Target, a VOC family protein from Streptomyces: MTILKTYARLWTDDLDHALPLLEQLTGEQPHLRLAFEKVGLAAIGDFLVIAGPAEERAKYGHASATVVVEDLDALQATLVAAEATITTPVTDGPTGRFLYARHADGAGVEYVEWNRQLVGRLIRA

Starting nanobody, numbered sequentially along the chain: QVQLQESGGGLVQAGGSLRLSCAASGTIVRPVTMGWYRQAPGKERELVAGISSDGSTNYADSVKGRFTISRDNAKNTVYLQMNSLKPEDTAVYYCAVALVYVRGSPPEPSYWGQGTQVTVSS

Computed backbone of the complex, before any changes:
């Protein structure tokens, strides 16, 4: 269940509104872009920017972080043993598998297991 | 989950023009990239033109200056204007969309259309 990458989540109405400042602050361009349902996402530095109409992006507002892990099933077992609630079960998405959890202390987090191609390109490149 | 419908293919004389369109429908509002690929008999499928959601474009060298890609984000539709067509452009043209883009990597299409034939006669 090794953690490979952690992103702080940010929300905006349009990626073009948020990205220029983040590019200036990080000195980087986004390394990953994705579309999921009715939102667009961009990963830059340690930020994950979630863009879309207010109603759509609000669906993602209960989680403050996205954490990429090597083994989502092992991670889920650890969370359940620590009395976390799985609020979204393991689901297929465009980058691999994900779940949402609320930790016993109230923290909301998305956990993602990227497919091997993404890990190779973004972690072990 | 995403369906792609191509139109605009056909038979045209060398030097002529065709305009291809491809509408994406389903649960995705705006794909990260949309593009056109082609496959001639006995050859591998190749990228012809791609366009990102921010409007950035990319073209194969063999079509630069003759083909123009554009997209209408409100309709999730991509267009390929093909001018000055040559017999070498004869191929099945496929629309493709990608839901994920990694900087520094070629786009990897997530969904493909069924293809539309373009035949350029001499």
């Amino acid at each position: 269940m090794t953690i490979l990458k952690t992103y702080a989540r940010l929300w905006t109405d349009d990626l073009d509104h948020a990205l220029p400042l983040l590019e200036q602050l990080t000195g980087e361009q986004p390394h990953l872009r994705l579309a999921f349902e009715k939102v667009g996402l961009a990963a830059i530095g340690d930020f994950l920017v979630i863009a879309g109409p207010a109603e759509e992006r609000a669906k993602y507002g209960h989680a403050s972080a996205t954490v990429v892990v090597e083994d989502l099933d092992a991670l889920q077992a650890t969370l359940v043993a620590a009395e976390a609630t799985i609020t979204t079960p393991v689901t297929d998405g465009p980058t691999g598998r994900f779940l949402y959890a609320r930790h016993a202390d109230g923290a909301g987090v998305e956990y993602v297991e990227w497919n091997r191609q993404l890990v190779g390109r973004l972690i072990r490149a | 989950q995403v369906q792609l419908q191509e139109s605009g293919g056909g038979l045209v004389q060398a030097g002529g023009s065709l305009r291809l369109s491809c509408a994406a429908s389903g649960t995705i509002v705006r794909p990260v990239t949309m593009g056109w690929y082609r496959q001639a008999p006995g050859k591998e499928r190749e990228l012809v033109a791609g366009i990102s959601s921010d409007g950035s474009t990319n073209y194969a060298d063999s079509v630069k200056g003759r083909f123009t890609i554009s997209r209408d984000n409100a309709k999730n539709t991509v267009y390929l204007q093909m001018n000055s067509l040559k017999p070498e452009d004869t191929a099945v043209y496929y629309c493709a969309v990608a839901l994920v883009y990694v900087r520094g990597s070629p786009p990897e299409p997530s969904y493909w259309g069924q293809g539309t034939q373009v035949t350029v006669s001499s």

All structures and binding effects described here are computed predictions, and none has been measured.

## Trial 1: positions 32 and 102

The binder's valine 32 goes to arginine in CDR1, and valine 102 to leucine in CDR3. The pair is predicted to diminish binding sharply and is dropped. Val32 rests against target Arg33, Leu34 and Ala35, and Val102 against the helix residues Arg121 and Leu122. The variant cannot be placed reliably on the target. A positive charge beside target Arg33 may be unfavorable, but neither substitution is tested alone.

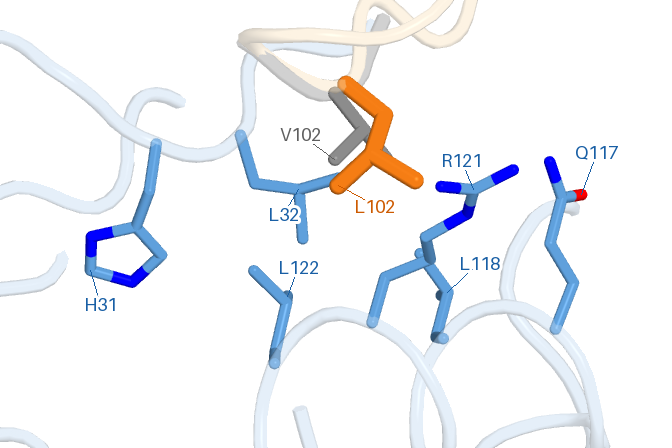
Valine 102 to leucine near target Leu118, Arg121 and Leu122, with the old side chain gray, the new one orange and target residues blue. Here and below, any dashes link polar atoms that lie close in one sampled model; only those that persist from model to model count as bonds in the text.

## Trial 2: position 28

Changing isoleucine 28 to lysine in CDR1 is expected to hurt badly, so isoleucine stays. Ile28 grazes target Ala35, Phe36 and Glu37, while lysine brushes only Glu37. Among other shifts, binder Glu108 loses its salt bridge to target Arg121. Lysine may be a poor neighbor for target Lys38, which carries the same charge.

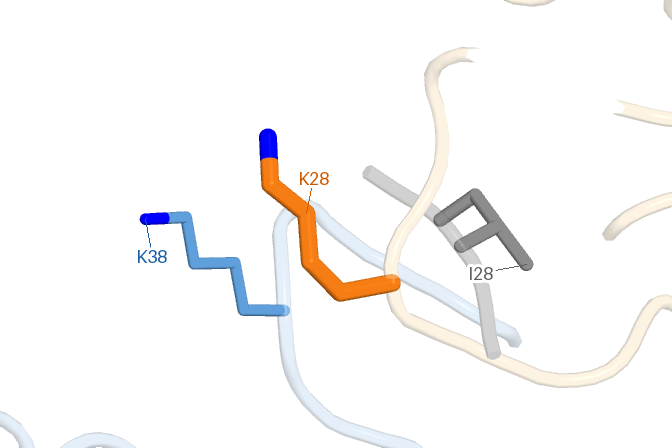
Isoleucine 28 to lysine near target Lys38, with the old binder laid onto the new pose.

## Trial 3: positions 31 and 106

Proline 31 to serine in CDR1 comes with proline 106 to leucine in CDR3. Predicted binding diminishes, and neither is kept. Pro31 lightly touches target Ala35, and serine adds only faint contact with Leu34 and Gly40. Leu106 gives up proline's marginal contact with target Arg121. Binder Arg30 gains salt bridges to target Asp14 and Asp16, but lost packing at binder Val32 and Ser105 may outweigh them.

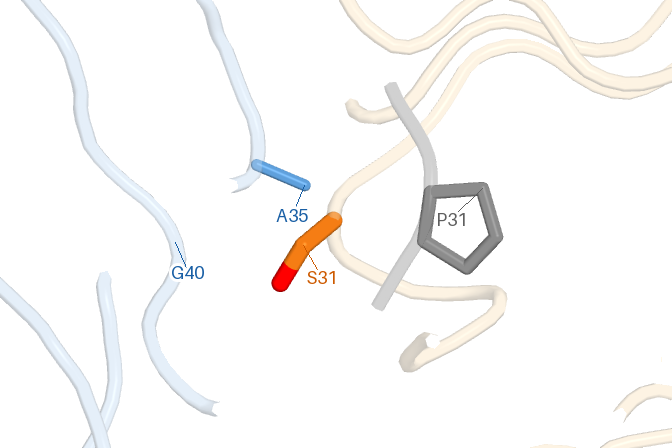
Proline 31 to serine near target Ala35 and Gly40, with the old binder laid onto the new pose.

## Trial 4: position 101

Tyrosine 101 to tryptophan in CDR3 leaves predicted binding about the same and is not adopted. Both residues form a backbone hydrogen bond with target Arg33. The larger ring also lies along target Pro30, His31, Leu32 and Arg33, while binder Glu108 loses its salt bridge to target Arg121. Gains and losses may cancel.

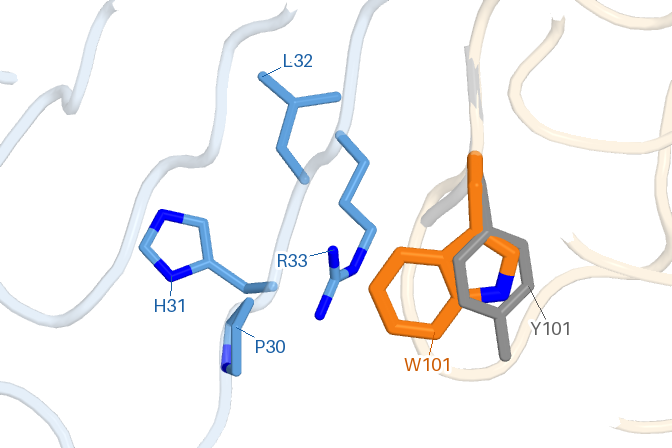
Tyrosine 101 to tryptophan beside target Pro30, His31, Leu32 and Arg33.

## Trial 5: positions 31 and 52

This trial changes proline 31 to phenylalanine in CDR1 and serine 52 to asparagine in CDR2. Together they are predicted to boost binding, and both enter the running best. Where proline only grazes target Ala35, Phe31 settles against Val39, Gly40, Ala51 and Gly52. Such small and nonpolar residues plausibly leave room for a flat ring to bury its surface.

Binder Asp54 and Leu99 also gain packing with target Arg33 and Pro94, respectively, while binder Val32 and Val102 lose some of theirs. Binder position 52 has no lasting target contact in either form, so phenylalanine is the likelier contributor, though the trial does not isolate it.

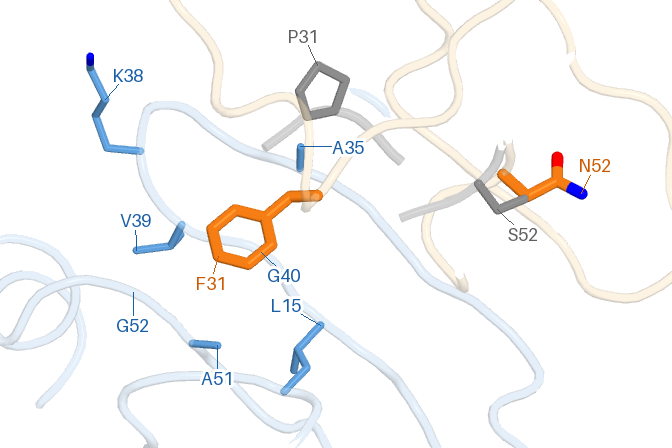
Proline 31 to phenylalanine and serine 52 to asparagine, with target Val39, Gly40, Ala51 and Gly52 drawn and the old binder laid onto the new pose.

## Trial 6: positions 53 and 103

Serine 53 to asparagine in CDR2, together with arginine 103 to leucine in CDR3, is expected to hurt. Both are discarded. Asn53 turns a faint contact with target Arg33 into a hydrogen bond, but binder Asp54 loses its packing there. Leu103 keeps the backbone hydrogen bond to target His31 and touches Pro30, while giving up arginine's hydrogen bond to Gln29. Either substitution could be responsible.

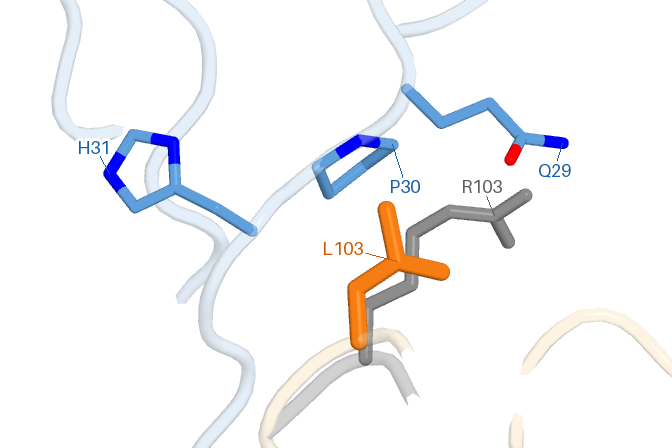
Arginine 103 to leucine beside target Gln29, Pro30 and His31.

## Trial 7: position 103

Arginine 103 to proline is expected to help, and it joins the running best. Proline only skims target Pro30 and His31, losing the hydrogen bonds to Gln29 and the His31 backbone. The contacts do not explain the gain. One possibility is that proline's ring holds CDR3 in a shape suited to the target.

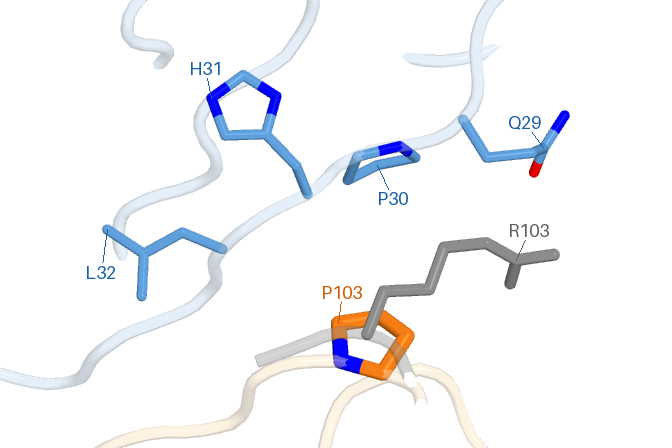
Arginine 103 to proline beside target Gln29, Pro30, His31 and Leu32.

## Trial 8: positions 26 and 101

Glycine 26 to glutamate in CDR1 is paired with tyrosine 101 to asparagine in CDR3. Binding is predicted to diminish greatly, and the running best stands. The binder sits differently: Gly26 lies by target Glu37 and Lys38, whereas Glu26 hydrogen-bonds to the backbone of Leu118. Asn101 retains backbone bonding to target Arg33 but lacks the ring's packing. Losing either that ring or glycine's flexibility could underlie the shift.

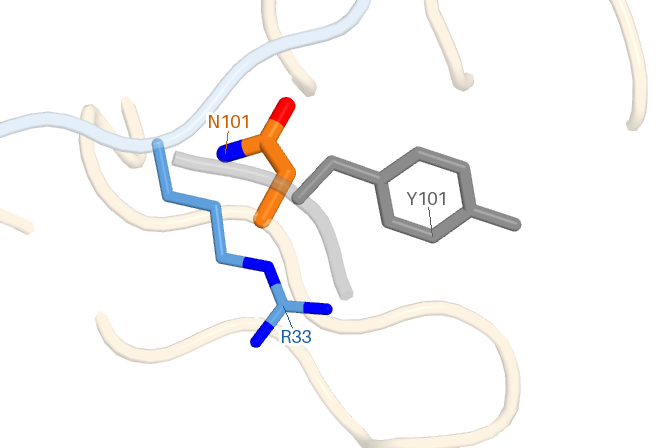
Tyrosine 101 to asparagine near target Arg33, with the old binder laid onto the new pose.

## Trial 9: positions 54 and 103

Aspartate 54 to glycine in CDR2 and proline 103 to serine in CDR3 are together expected to hurt severely, so neither carries forward. Gly54 retains little of aspartate's contact with target Arg33, while Ser103 restores the backbone hydrogen bond to target His31. Despite new contacts elsewhere, binder Phe31 loses target Gly52 and binder Leu99 loses target Pro94. Both substitutions may make their loops too flexible.

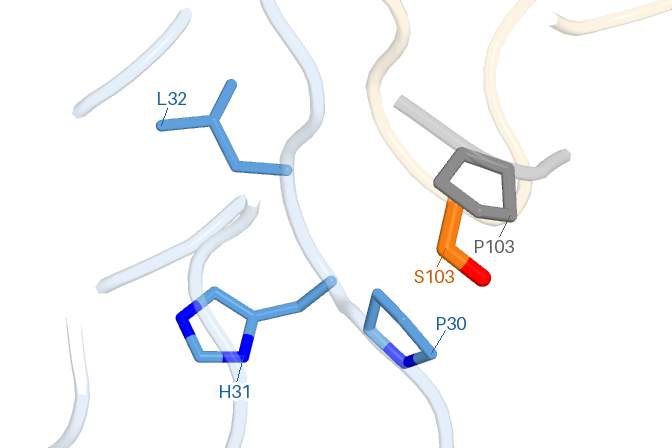
Proline 103 to serine beside target Pro30, His31 and Leu32.

## Trial 10: position 28

With isoleucine 28 to leucine, predicted binding hardly changes, and isoleucine remains. Leucine keeps the contact with target Lys38 and reaches Pro53, while binder Arg30 loses its salt bridge to target Asp16. These similar nonpolar side chains appear interchangeable here.

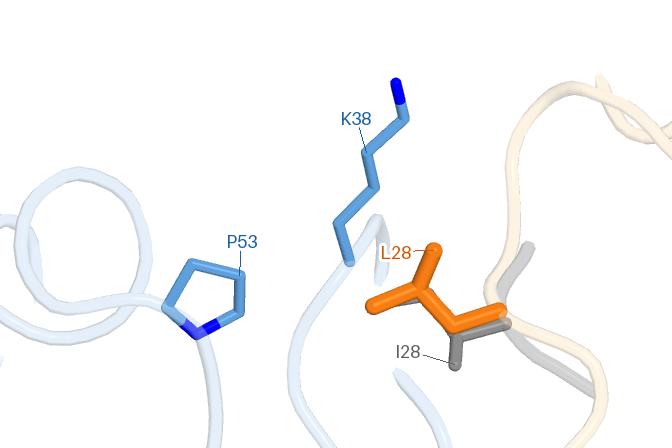
Isoleucine 28 to leucine beside target Lys38 and Pro53.

## Trial 11: positions 104 and 105

In CDR3, glycine 104 goes to arginine and serine 105 to isoleucine. The pair is expected to make little difference and is set aside. Position 104 makes no stable target contact before or after. Ile105 replaces serine's hydrogen bond to target Arg121 with packing against it, apparently an even trade.

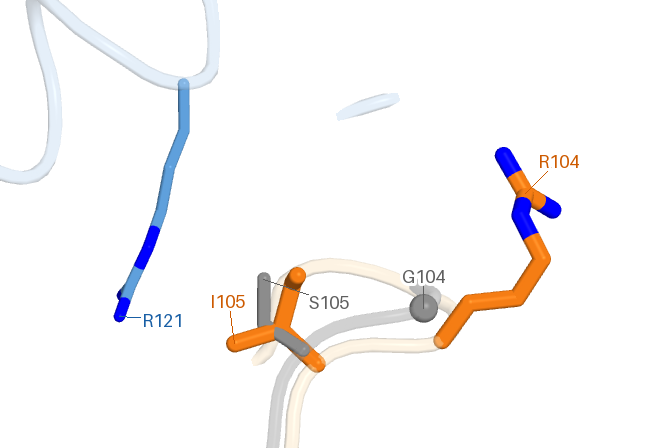
Glycine 104 to arginine and serine 105 to isoleucine, shown with target Arg121.

## Trial 12: position 103

On its own, proline 103 to serine is predicted to diminish binding, so proline stays. Serine again replaces a light touch on target His31 with packing and a backbone hydrogen bond, and binder Val102 gains contact with target Leu122. A poorer result despite added contacts supports the idea that proline contributes through loop shape.

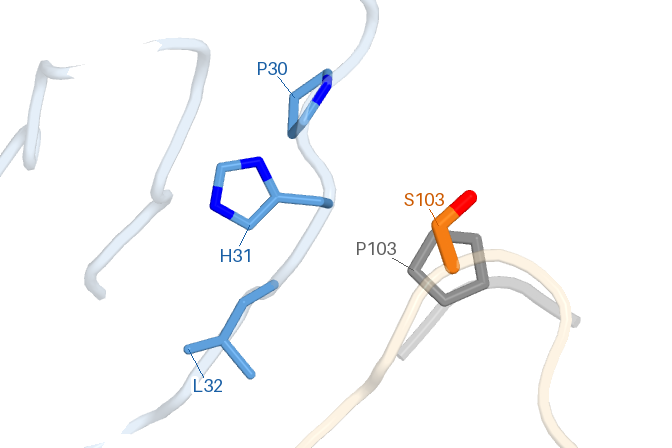
Proline 103 to serine, shown with target Pro30, His31 and Leu32.

## Trial 13: positions 28 and 105

Isoleucine 28 to phenylalanine in CDR1 accompanies serine 105 to aspartate in CDR3. The combination is predicted to boost binding and becomes the running best. Phe28 extends the contact from target Lys38 to Pro53. Asp105 lies against target Arg121 and forms a salt bridge in place of serine's hydrogen bond. The gain comes even though binder Arg30 loses its salt bridges to target Asp14 and Asp16.

Leucine at 28 also reaches Pro53 without benefit, so that contact alone seems insufficient. The broader ring, the new charge pair or both may matter.

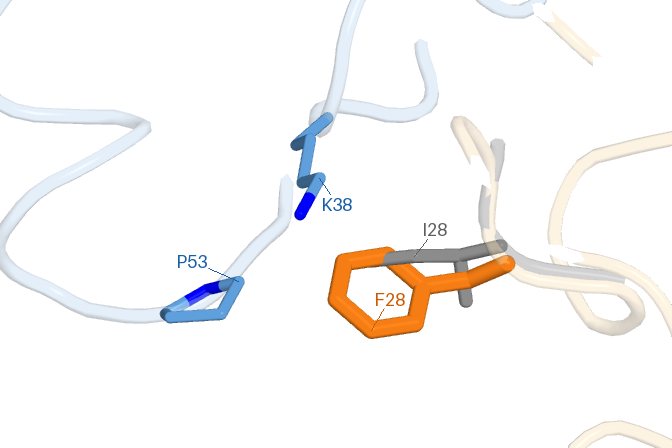
Isoleucine 28 to phenylalanine beside target Lys38 and Pro53.

## Trial 14: positions 31 and 100

Changing phenylalanine 31 to threonine in CDR1 and valine 100 to threonine in CDR3 is expected to hurt greatly. Neither is retained. Thr31 holds only target Gly40, leaving Val39, Ala51 and Gly52, and binder Phe28 loses target Pro53. Thr100 meets target Pro94 as valine does. The missing ring is the likelier cause, although added polarity at 100 may also cost something.

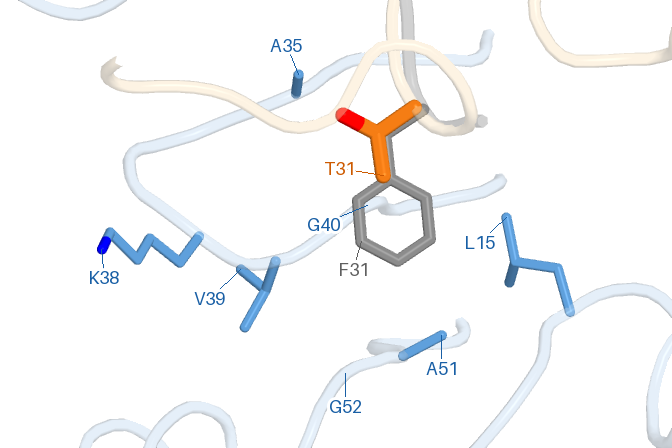
Phenylalanine 31 to threonine near target Val39, Gly40, Ala51 and Gly52.

## Trial 15: position 53

Predicted binding diminishes with serine 53 to aspartate in CDR2, and serine is kept. Aspartate converts a slight contact with target Arg33 into a salt bridge. Binder Arg30 regains its bridges to target Asp14 and Asp16 but also comes close to the like-charged Arg33. That repulsion, or the cost of stripping water from aspartate, may outweigh the new pairings.

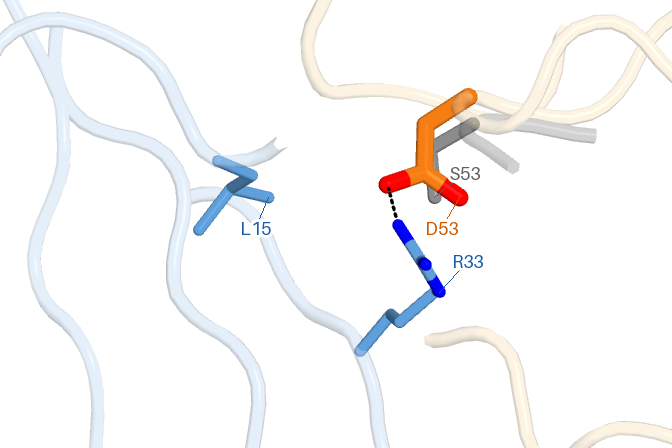
Serine 53 to aspartate near target Leu15 and Arg33.

## Trial 16: positions 32 and 54

Valine 32 to isoleucine in CDR1 comes with aspartate 54 to threonine in CDR2. The pair is expected to hurt badly and is dropped. Ile32 grazes target Ala35 just as valine does, and Thr54 loses aspartate's faint contact with target Arg33. These small differences do not explain so large a loss.

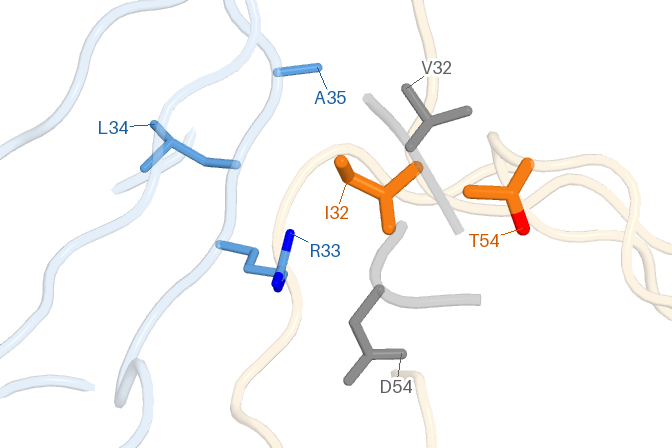
Valine 32 to isoleucine and aspartate 54 to threonine near target Arg33, Leu34 and Ala35.

## The overall best

The best design comes from trial 13: QVQLQESGGGLVQAGGSLRLSCAASGTFVRFVTMGWYRQAPGKERELVAGINSDGSTNYADSVKGRFTISRDNAKNTVYLQMNSLKPEDTAVYYCAVALVYVPGDPPEPSYWGQGTQVTVSS

It carries isoleucine 28 to phenylalanine, proline 31 to phenylalanine, serine 52 to asparagine, arginine 103 to proline and serine 105 to aspartate. It is predicted to bind far better than the starting nanobody, and its interface is modelled with confidence.

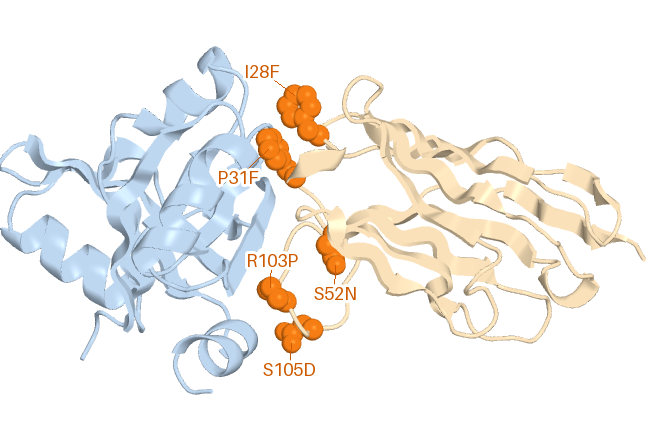
The whole final complex, with the target pale blue, the binder pale orange and side chains that differ from the start as orange spheres.

## What the predictions favor

In CDR1, the predictions favor an aromatic ring at binder position 31, covering target Val39, Gly40, Ala51 and Gly52. Position 28 suits a nonpolar side chain against target Lys38 and Pro53, with phenylalanine in the best combination.

In CDR3, binder Leu99 and Tyr101 form backbone hydrogen bonds with target Ala35 and Arg33, respectively, and nonpolar Leu99 and Val100 cover target Pro94. Tyrosine and tryptophan serve about equally at 101. Proline at 103 is the only improvement shown by a lone substitution. Acidic Asp105 and Glu108 meet the target helix at Arg121 and Gln117.

The predictions disfavor lysine at binder position 28, aspartate at 53 and serine at 103. On the less certain evidence of paired substitutions, they also disfavor small polar residues at 31 or 101 and the replacements tried for Val32 and Asp54. An added hydrogen bond or salt bridge is not enough by itself to improve predicted binding to this target.